# Fitting a minibinder to a DUF4168 protein

The binder covers a largely helical surface of a DUF4168 domain-containing protein from Algoriphagus, where valine, leucine and isoleucine side chains lie among polar and charged ones.

Target sequence: MRKIWMFLFLFGGLNLAAFSQEAAVEEEVTEEDLKKFATVEVMTSEFVEKKTGELKDMILNNEVIEGGARYNEIKVAWGDAAKEAVIKLTDEERTAYKAIKDFQDSLQESVVEYKTELIKDDKVLGVATYNKVNGAIKEDPAMKEKLDQLVAEMKDKDDDGKIKSGE

Starting binder: SELEELEKFLERLLNAIEDFGEKYGIDERDVAKVKNKLVNFFKEKLEEIKGFSEEEKKKALRKIRQQLIVLFEIYIPLFELLALARQ

In silico complex, binder last:
Amino acid sequence: MRKIWMFLFLFGGLNLAAFSQEAAVEEEVTEEDLKKFATVEVMTSEFVEKKTGELKDMILNNEVIEGGARYNEIKVAWGDAAKEAVIKLTDEERTAYKAIKDFQDSLQESVVEYKTELIKDDKVLGVATYNKVNGAIKEDPAMKEKLDQLVAEMKDKDDDGKIKSGE
Amino acid sequence: SELEELEKFLERLLNAIEDFGEKYGIDERDVAKVKNKLVNFFKEKLEEIKGFSEEEKKKALRKIRQQLIVLFEIYIPLFELLALARQ
Repeated sequence: MRKIWMFLFLFGGLNLAAFSQEAAVEEEVTEEDLKKFATVEVMTSEFVEKKTGELKDMILNNEVIEGGARYNEIKVAWGDAAKEAVIKLTDEERTAYKAIKDFQDSLQESVVEYKTELIKDDKVLGVATYNKVNGAIKEDPAMKEKLDQLVAEMKDKDDDGKIKSGE
Repeated sequence: SELEELEKFLERLLNAIEDFGEKYGIDERDVAKVKNKLVNFFKEKLEEIKGFSEEEKKKALRKIRQQLIVLFEIYIPLFELLALARQ
């Protein structure tokens, strides 16, 4: 009950707005609306990259499991008692690998929750603005292209503080 | 040489990422981002081992190969996460 409503706003939200204000709202997509929408995409993308970097670090720099060969060996054997015995999986390694797997398995839900909170926050974007822009970019390739350009510009600024090198 | 074989291995991983992107209709910008993550990791690791002896370099290159496998398997599911950012 609680999650179906949110998913409709995140993945399909068009249906709630379809009869009441779609035409008027879509024609009023402002530059500010696009910038807010782009900001949420950039912030969510950065959150994804941060979490993936944490996962990489958990695996490659693990204090119990040698990152690389041993991790790969455990991953192949995981859940198969015979294979786990062949590689001599320890209880300490089992605990460490489970923590990695649980973190990795949680990432999709974490990203959805992070983005949902940004969309719901009127100071960041707001659900109505999200639905308006999301509907408009599906119908207007030029607006989608403009959004993609804004996102790219924001990412370049965040990466090095410079939009373009001086050559 | 072991470096040349590792470079060929990386190329195969990059091609597999490209093929995966084509098969599942992944946004080309996300495919490029993931490929760049592998390439940048490889470059960073090669820089770290520049001063190693030849024996140490051979061992490091074998370790890097295993780490590339780890990253490849992390980055394939990353496509779904990046797609969520674009929705």

Nothing here is measured: all structures and outcomes come from computational prediction.

The 87-residue binder rests mainly on its third helix, which runs from target Asn72 past Leu60 and Val48 to Lys115. Its second helix adds salt bridges and some packing. Each step mutates the reference, the best design so far. Residues belong to the binder unless labelled as the target's.

## Step 1

Q: Would R62E/L82K bind better or worse than the reference?

A: Far worse, by prediction. Leu82, on the third helix, packs against target Val48. Lysine instead reaches target Ser45 and Glu49 but approaches target Lys155, and neighbouring Leu84 and Ala85 lose contacts. The new polar bonds seem a poor trade for hydrophobic packing. Position 62 makes no lasting contact either way.

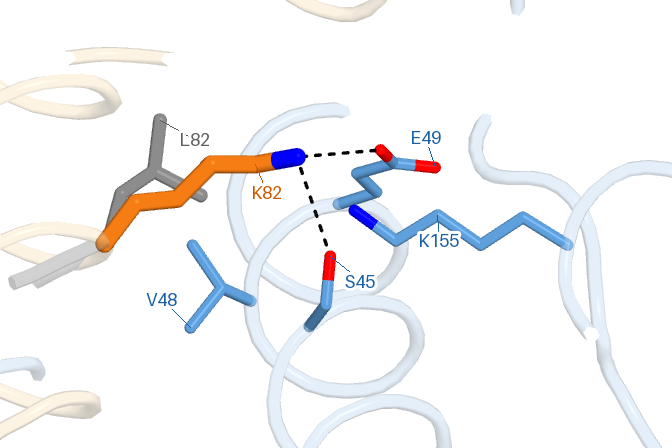
L82K, with the old side chain gray, the new one orange and target Ser45, Val48, Glu49 and Lys155 blue. Throughout, dashed lines are the polar contacts of just the one model drawn; the text counts only contacts that most of the models share.

## Step 2

Q: What happens to affinity when L78F/L82F is introduced?

A: Predicted affinity falls sharply. Phe78 keeps target Thr52 and adds target Leu55 and Leu107, while Phe82 keeps target Val48 and adds target Glu49. These gains do not explain the loss, though rigid rings may fit less comfortably than leucines.

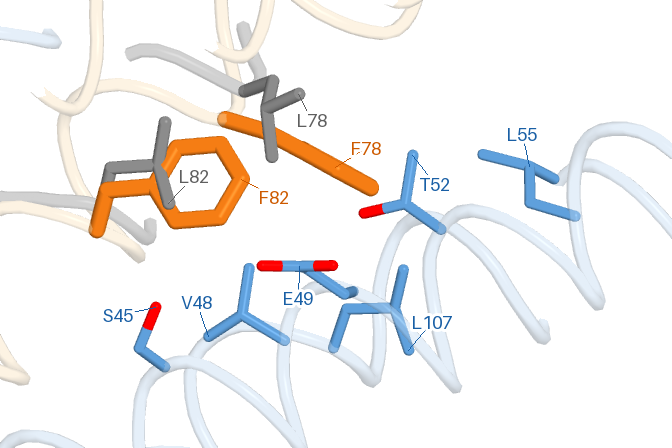
L78F/L82F with target Val48, Glu49, Thr52, Leu55 and Leu107.

## Step 3

Q: Is Q67A/L84R bad news for binding?

A: Yes, the prediction is very bad news. Gln67 originally lies against target Leu60, and Leu84 against target Val111 and Val112. Arginine plausibly suits those valines poorly, but the variant cannot be placed reliably, so its contacts are unknown.

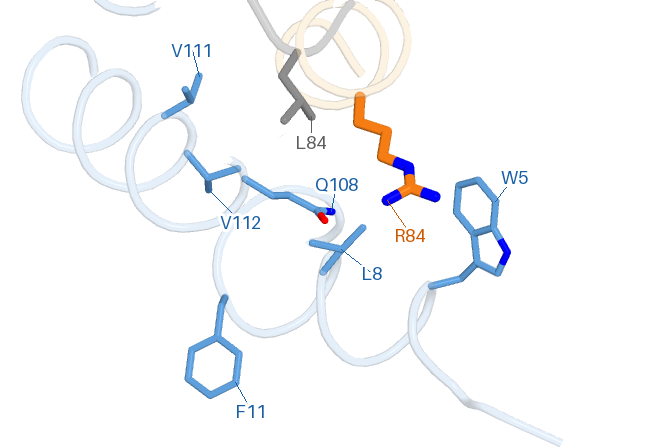
L84R with target Gln108, Val111 and Val112.

## Step 4

Q: Does L81W/L84N leave affinity intact?

A: No, computed affinity drops steeply. Leu81 sits among target Val48, Leu107 and Gln108, and tryptophan loses the valine. Asn84 only grazes target Gln108. The binder shifts, and Leu82 and Ala85 lose their packing, perhaps because one new side chain is too bulky and the other too polar.

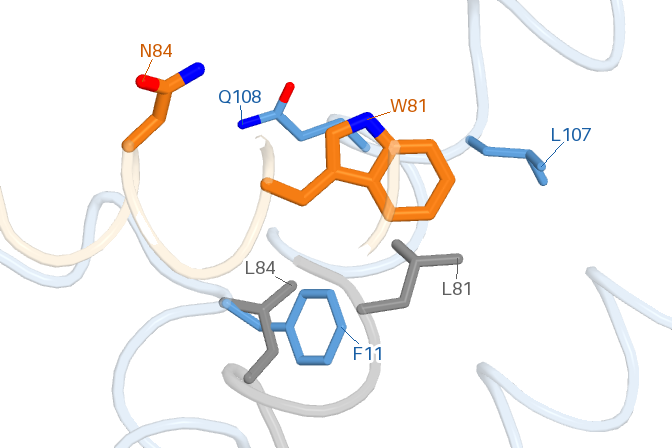
L81W/L84N with target Leu107 and Gln108, the old binder overlaid on the new pose.

## Step 5

Q: Does R29T/L81F improve binding?

A: No, it makes modelled binding much worse. Threonine cannot reproduce the salt bridge from second-helix Arg29 to target Asp148, and phenylalanine may crowd the space Leu81 fills. No dependable arrangement emerges to confirm either idea.

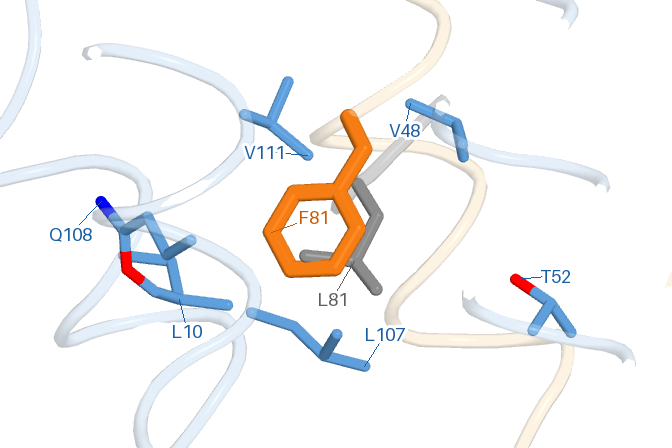
L81F with target Val48, Leu107 and Gln108.

## Step 6

Q: Is binding enhanced by R29A/L78V?

A: No, it is predicted to be greatly diminished. Ala29 gives up the bridge to target Asp148. Val78 still meets target Thr52, but residues farther along its helix lose packing with target Ser45, Val48 and Val111. Both the missing charge and the shorter side chain could contribute.

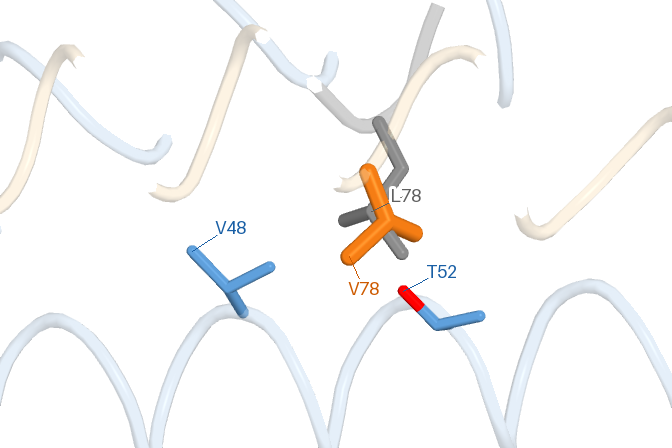
L78V with target Val48 and Thr52.

## Step 7

Q: Would R29E/L81V bind better or worse than the reference?

A: Far worse, the model suggests, and its placement is uncertain. Glutamate could repel target Asp148, which Arg29 attracts, while valine may be too short to span target Val48 and Leu107 as Leu81 does.

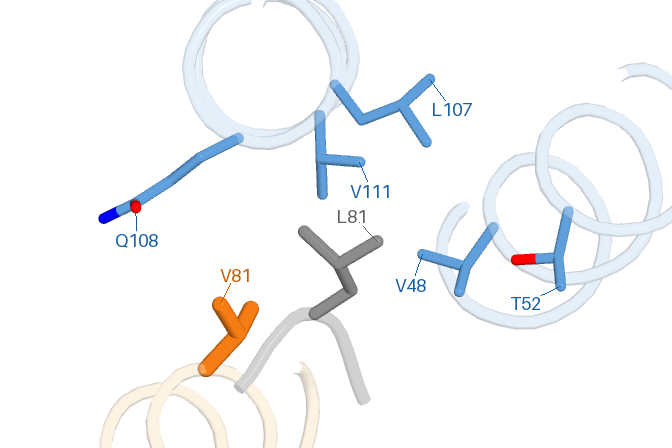
L81V overlaid on the earlier design's pose, with target Val48, Leu107 and Gln108.

## Step 8

Q: What happens to affinity with L84I/A85G?

A: Expected affinity falls a long way. Ile84 packs against target Gln108 and Val111, losing target Val112 and the backbone hydrogen bond to target Lys115. Gly85 keeps its own backbone bond but lacks alanine's methyl group for target Thr44 and Ser45. Arg86 also loses its bridge to target Glu41, possibly because glycine loosens the helix end.

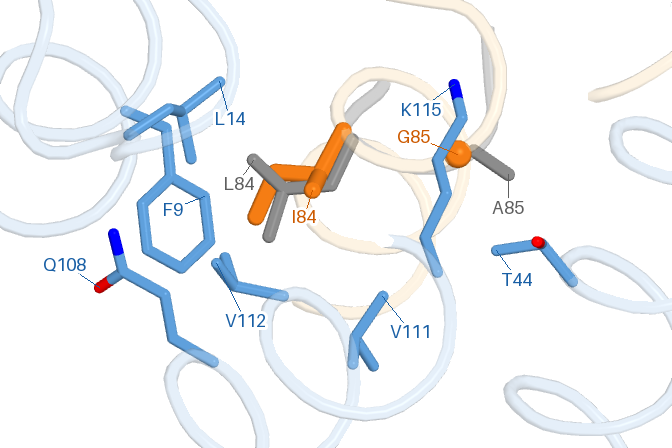
L84I/A85G with target Thr44, Gln108, Val111, Val112 and Lys115.

## Step 9

Q: May I ask whether Q67A/R86Y is bad news for binding?

A: Yes, predicted binding suffers badly. The mutations remove the glutamine resting on target Leu60 and the charge paired with target Glu41. Without a trustworthy structure for the variant, the cause stays open.

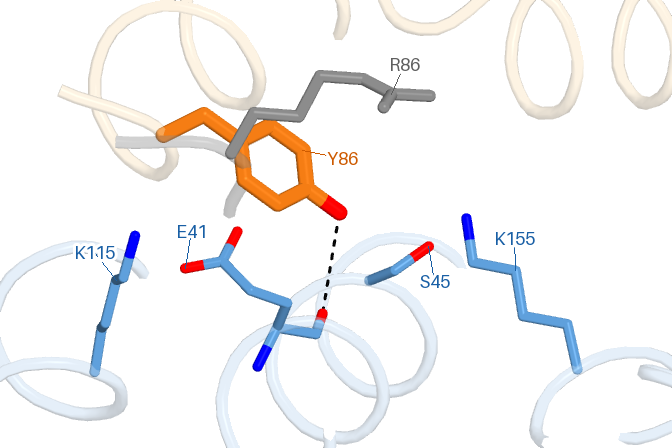
R86Y with target Glu41, Ser45, Lys115 and Lys155.

## Step 10

Q: Does K63A/Q67A leave affinity intact?

A: No, modelled affinity drops heavily. Lys63 only brushes target Glu66, Gln67 covers target Leu60, and neither alanine holds a contact. Gln66 and Leu84 lose interactions too, although Arg86 gains a bridge to target Asp148. Every pairing with Q67A has fared badly, which implicates it without isolating it.

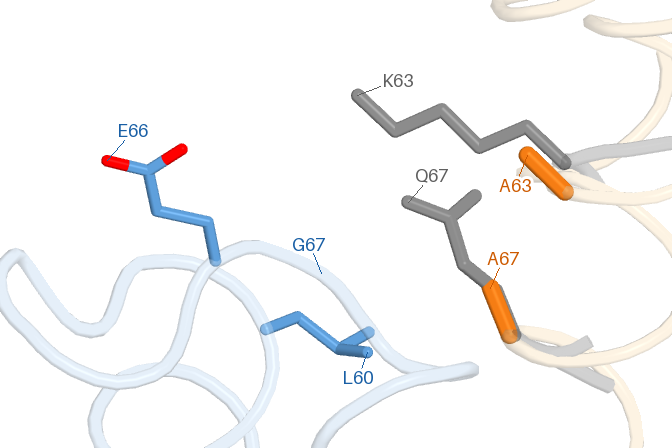
K63A/Q67A with target Leu60, Glu66 and Gly67.

## Step 11

Q: Does F41Y/I69V improve binding?

A: No, computed binding is much worse. Second-helix Phe41 leans on target Lys56 and Leu60, while Ile69 hardly reaches target Asn72. Tyrosine's hydroxyl might be awkward to bury, but the variant's position is too doubtful to tell.

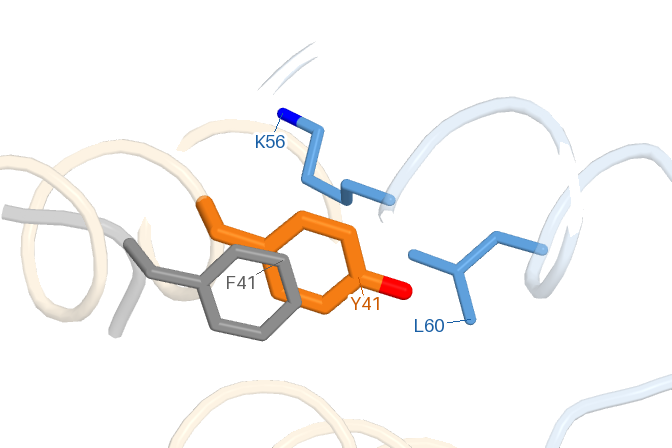
F41Y with target Lys56 and Leu60.

## Step 12

Q: Is binding enhanced by K37R/L84D?

A: No, it is strongly diminished in the prediction. Arg37 preserves lysine's salt bridge to target Glu49. Asp84 hydrogen-bonds to target Gln108 but abandons target Val111, Val112 and Lys115. Ala85 loses packing, and target Thr52 passes from Leu78 to Ile74. A short, charged side chain seems ill suited to replace leucine against the valines.

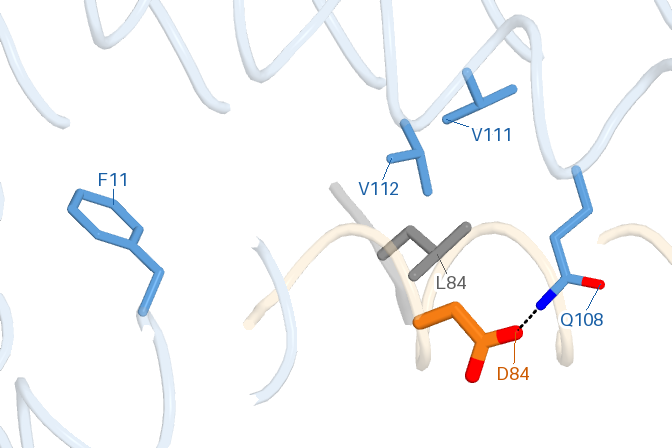
L84D with target Gln108, Val111 and Val112.

## Step 13

Q: Would R29Y/K33E bind better or worse than the reference?

A: Far worse, as modelled. Tyr29 loses the bridge to target Asp148. Lys33 pairs with target Glu49, whereas Glu33 faces like charges at target Glu49 and Asp159. Leu84 and Ala85 also shed contacts. This acidic patch appears to prefer positive partners.

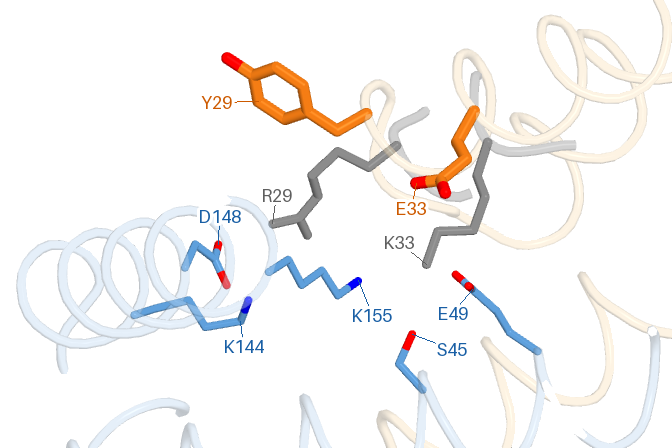
R29Y/K33E with target Glu49, Asp148 and Lys155.

## Step 14

Q: What happens to affinity when R62E/F79L is introduced?

A: Predicted affinity rises, and this variant replaces the starting design as the reference. Neither third-helix position steadily touches the target before or after, so direct contacts offer no explanation. Elsewhere, Arg86 gains a bridge to target Asp148 and Ile74 loses target Ile59. Since R62E is tolerated here, L82K looks the likelier cause of the loss in step 1.

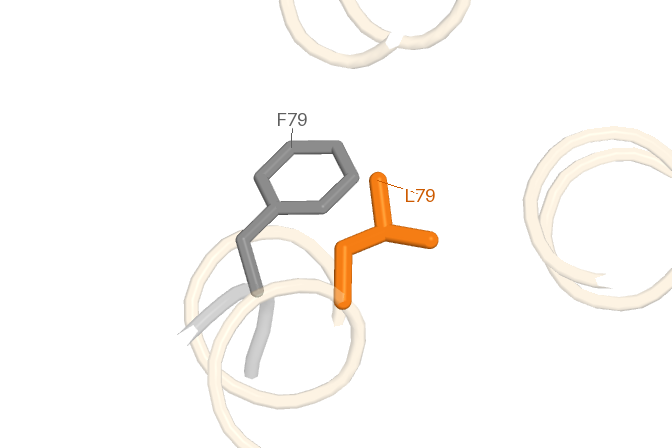
F79L, with no target residue near enough to draw.

## Step 15

Q: Is E73Y/R86N bad news for binding?

A: Yes, expected binding falls far below the new reference. Tyr73 packs against target Lys75 where glutamate forms a salt bridge. Asn86 exchanges arginine's bridge to target Asp148 for a hydrogen bond to target Ser45. Losing these charge pairs probably outweighs any relief from repulsion near target Lys155.

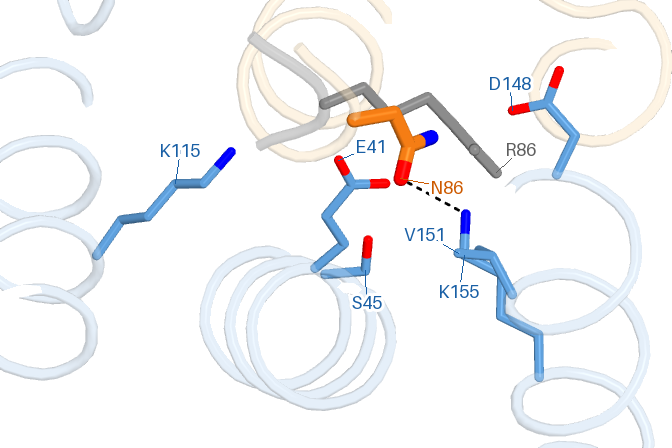
R86N with target Ser45, Asp148 and Lys155.

## Step 16

Q: Does K63R/L71I leave affinity intact?

A: No, computed affinity drops. Position 63 makes no stable contact with either side chain. Ile71 keeps target Lys56 and adds target Leu60, which Gln67 loses, while Ile74 regains target Ile59. Isoleucine's different branching may rearrange the local packing unfavorably.

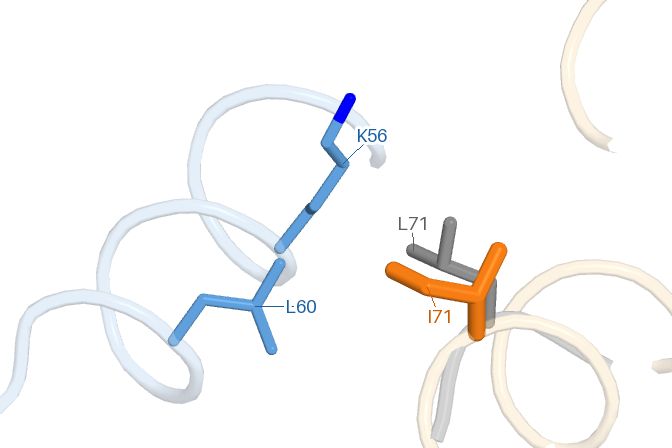
L71I with target Lys56 and Leu60.

## Step 17

Q: Does V70I/P77L improve binding?

A: Yes, predicted binding improves, and both mutations are kept. Ile70 retains valine's contacts with target Ile59, Leu60 and Tyr71 and adds target Gly68 and Asn72. Leu77 settles against target Gln104, which proline only skims. Ile74 trades target Leu55 for target Ile59, while Lys37 loses its salt bridge and Phe41 leaves target Leu60. Fuller packing and a helix freed of proline could both help.

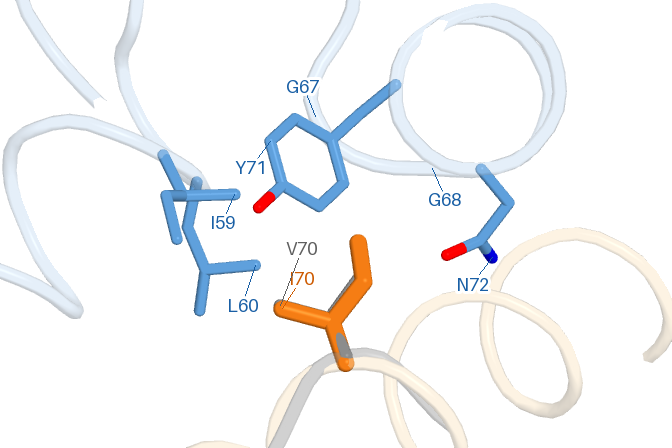
V70I with target Ile59, Leu60, Gly68, Tyr71 and Asn72.

## What this target wants

The best design carries R62E/V70I/P77L/F79L and is predicted to bind far better than the start, with a confidently modelled interface.

Final binder: SELEELEKFLERLLNAIEDFGEKYGIDERDVAKVKNKLVNFFKEKLEEIKGFSEEEKKKALEKIRQQLIILFEIYILLLELLALARQ

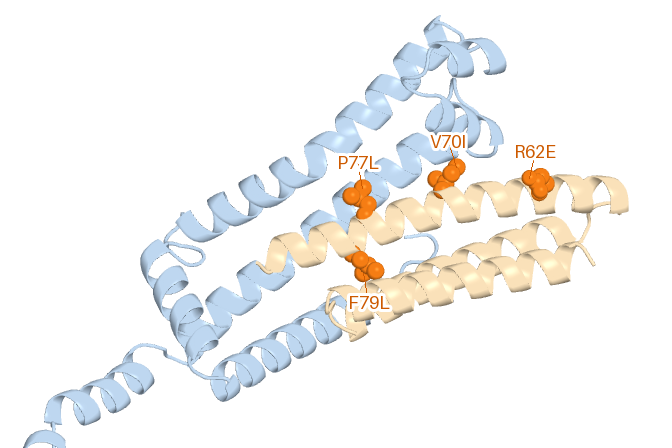
The final complex, with the target pale blue, the binder pale orange and side chains changed from the start as orange spheres.

The predictions favor an aliphatic face on the third helix: Ile70, Leu71 and Ile74 around target Lys56, Ile59 and Leu60, then leucines at 77, 78, 81, 82 and 84 along target Val48, Thr52, Gln104, Leu107 and Gln108. Ala85 adds a backbone hydrogen bond to target Lys115.

Around that face, they favor glutamines at 66 and 67, a negative Glu73 for target Lys75, and positive Arg29 and Lys33, which in the final model pair with target Asp156 and with target Glu49 and Asp159, respectively.

They disfavor aromatic rings at 78, 81 and 82, valine at 78 or 81, lysine at 82, every tested replacement of Leu84, trimming Gln67 or Ala85, and removing salt-bridging charges. Because every step pairs mutations, these single-position preferences remain inferences.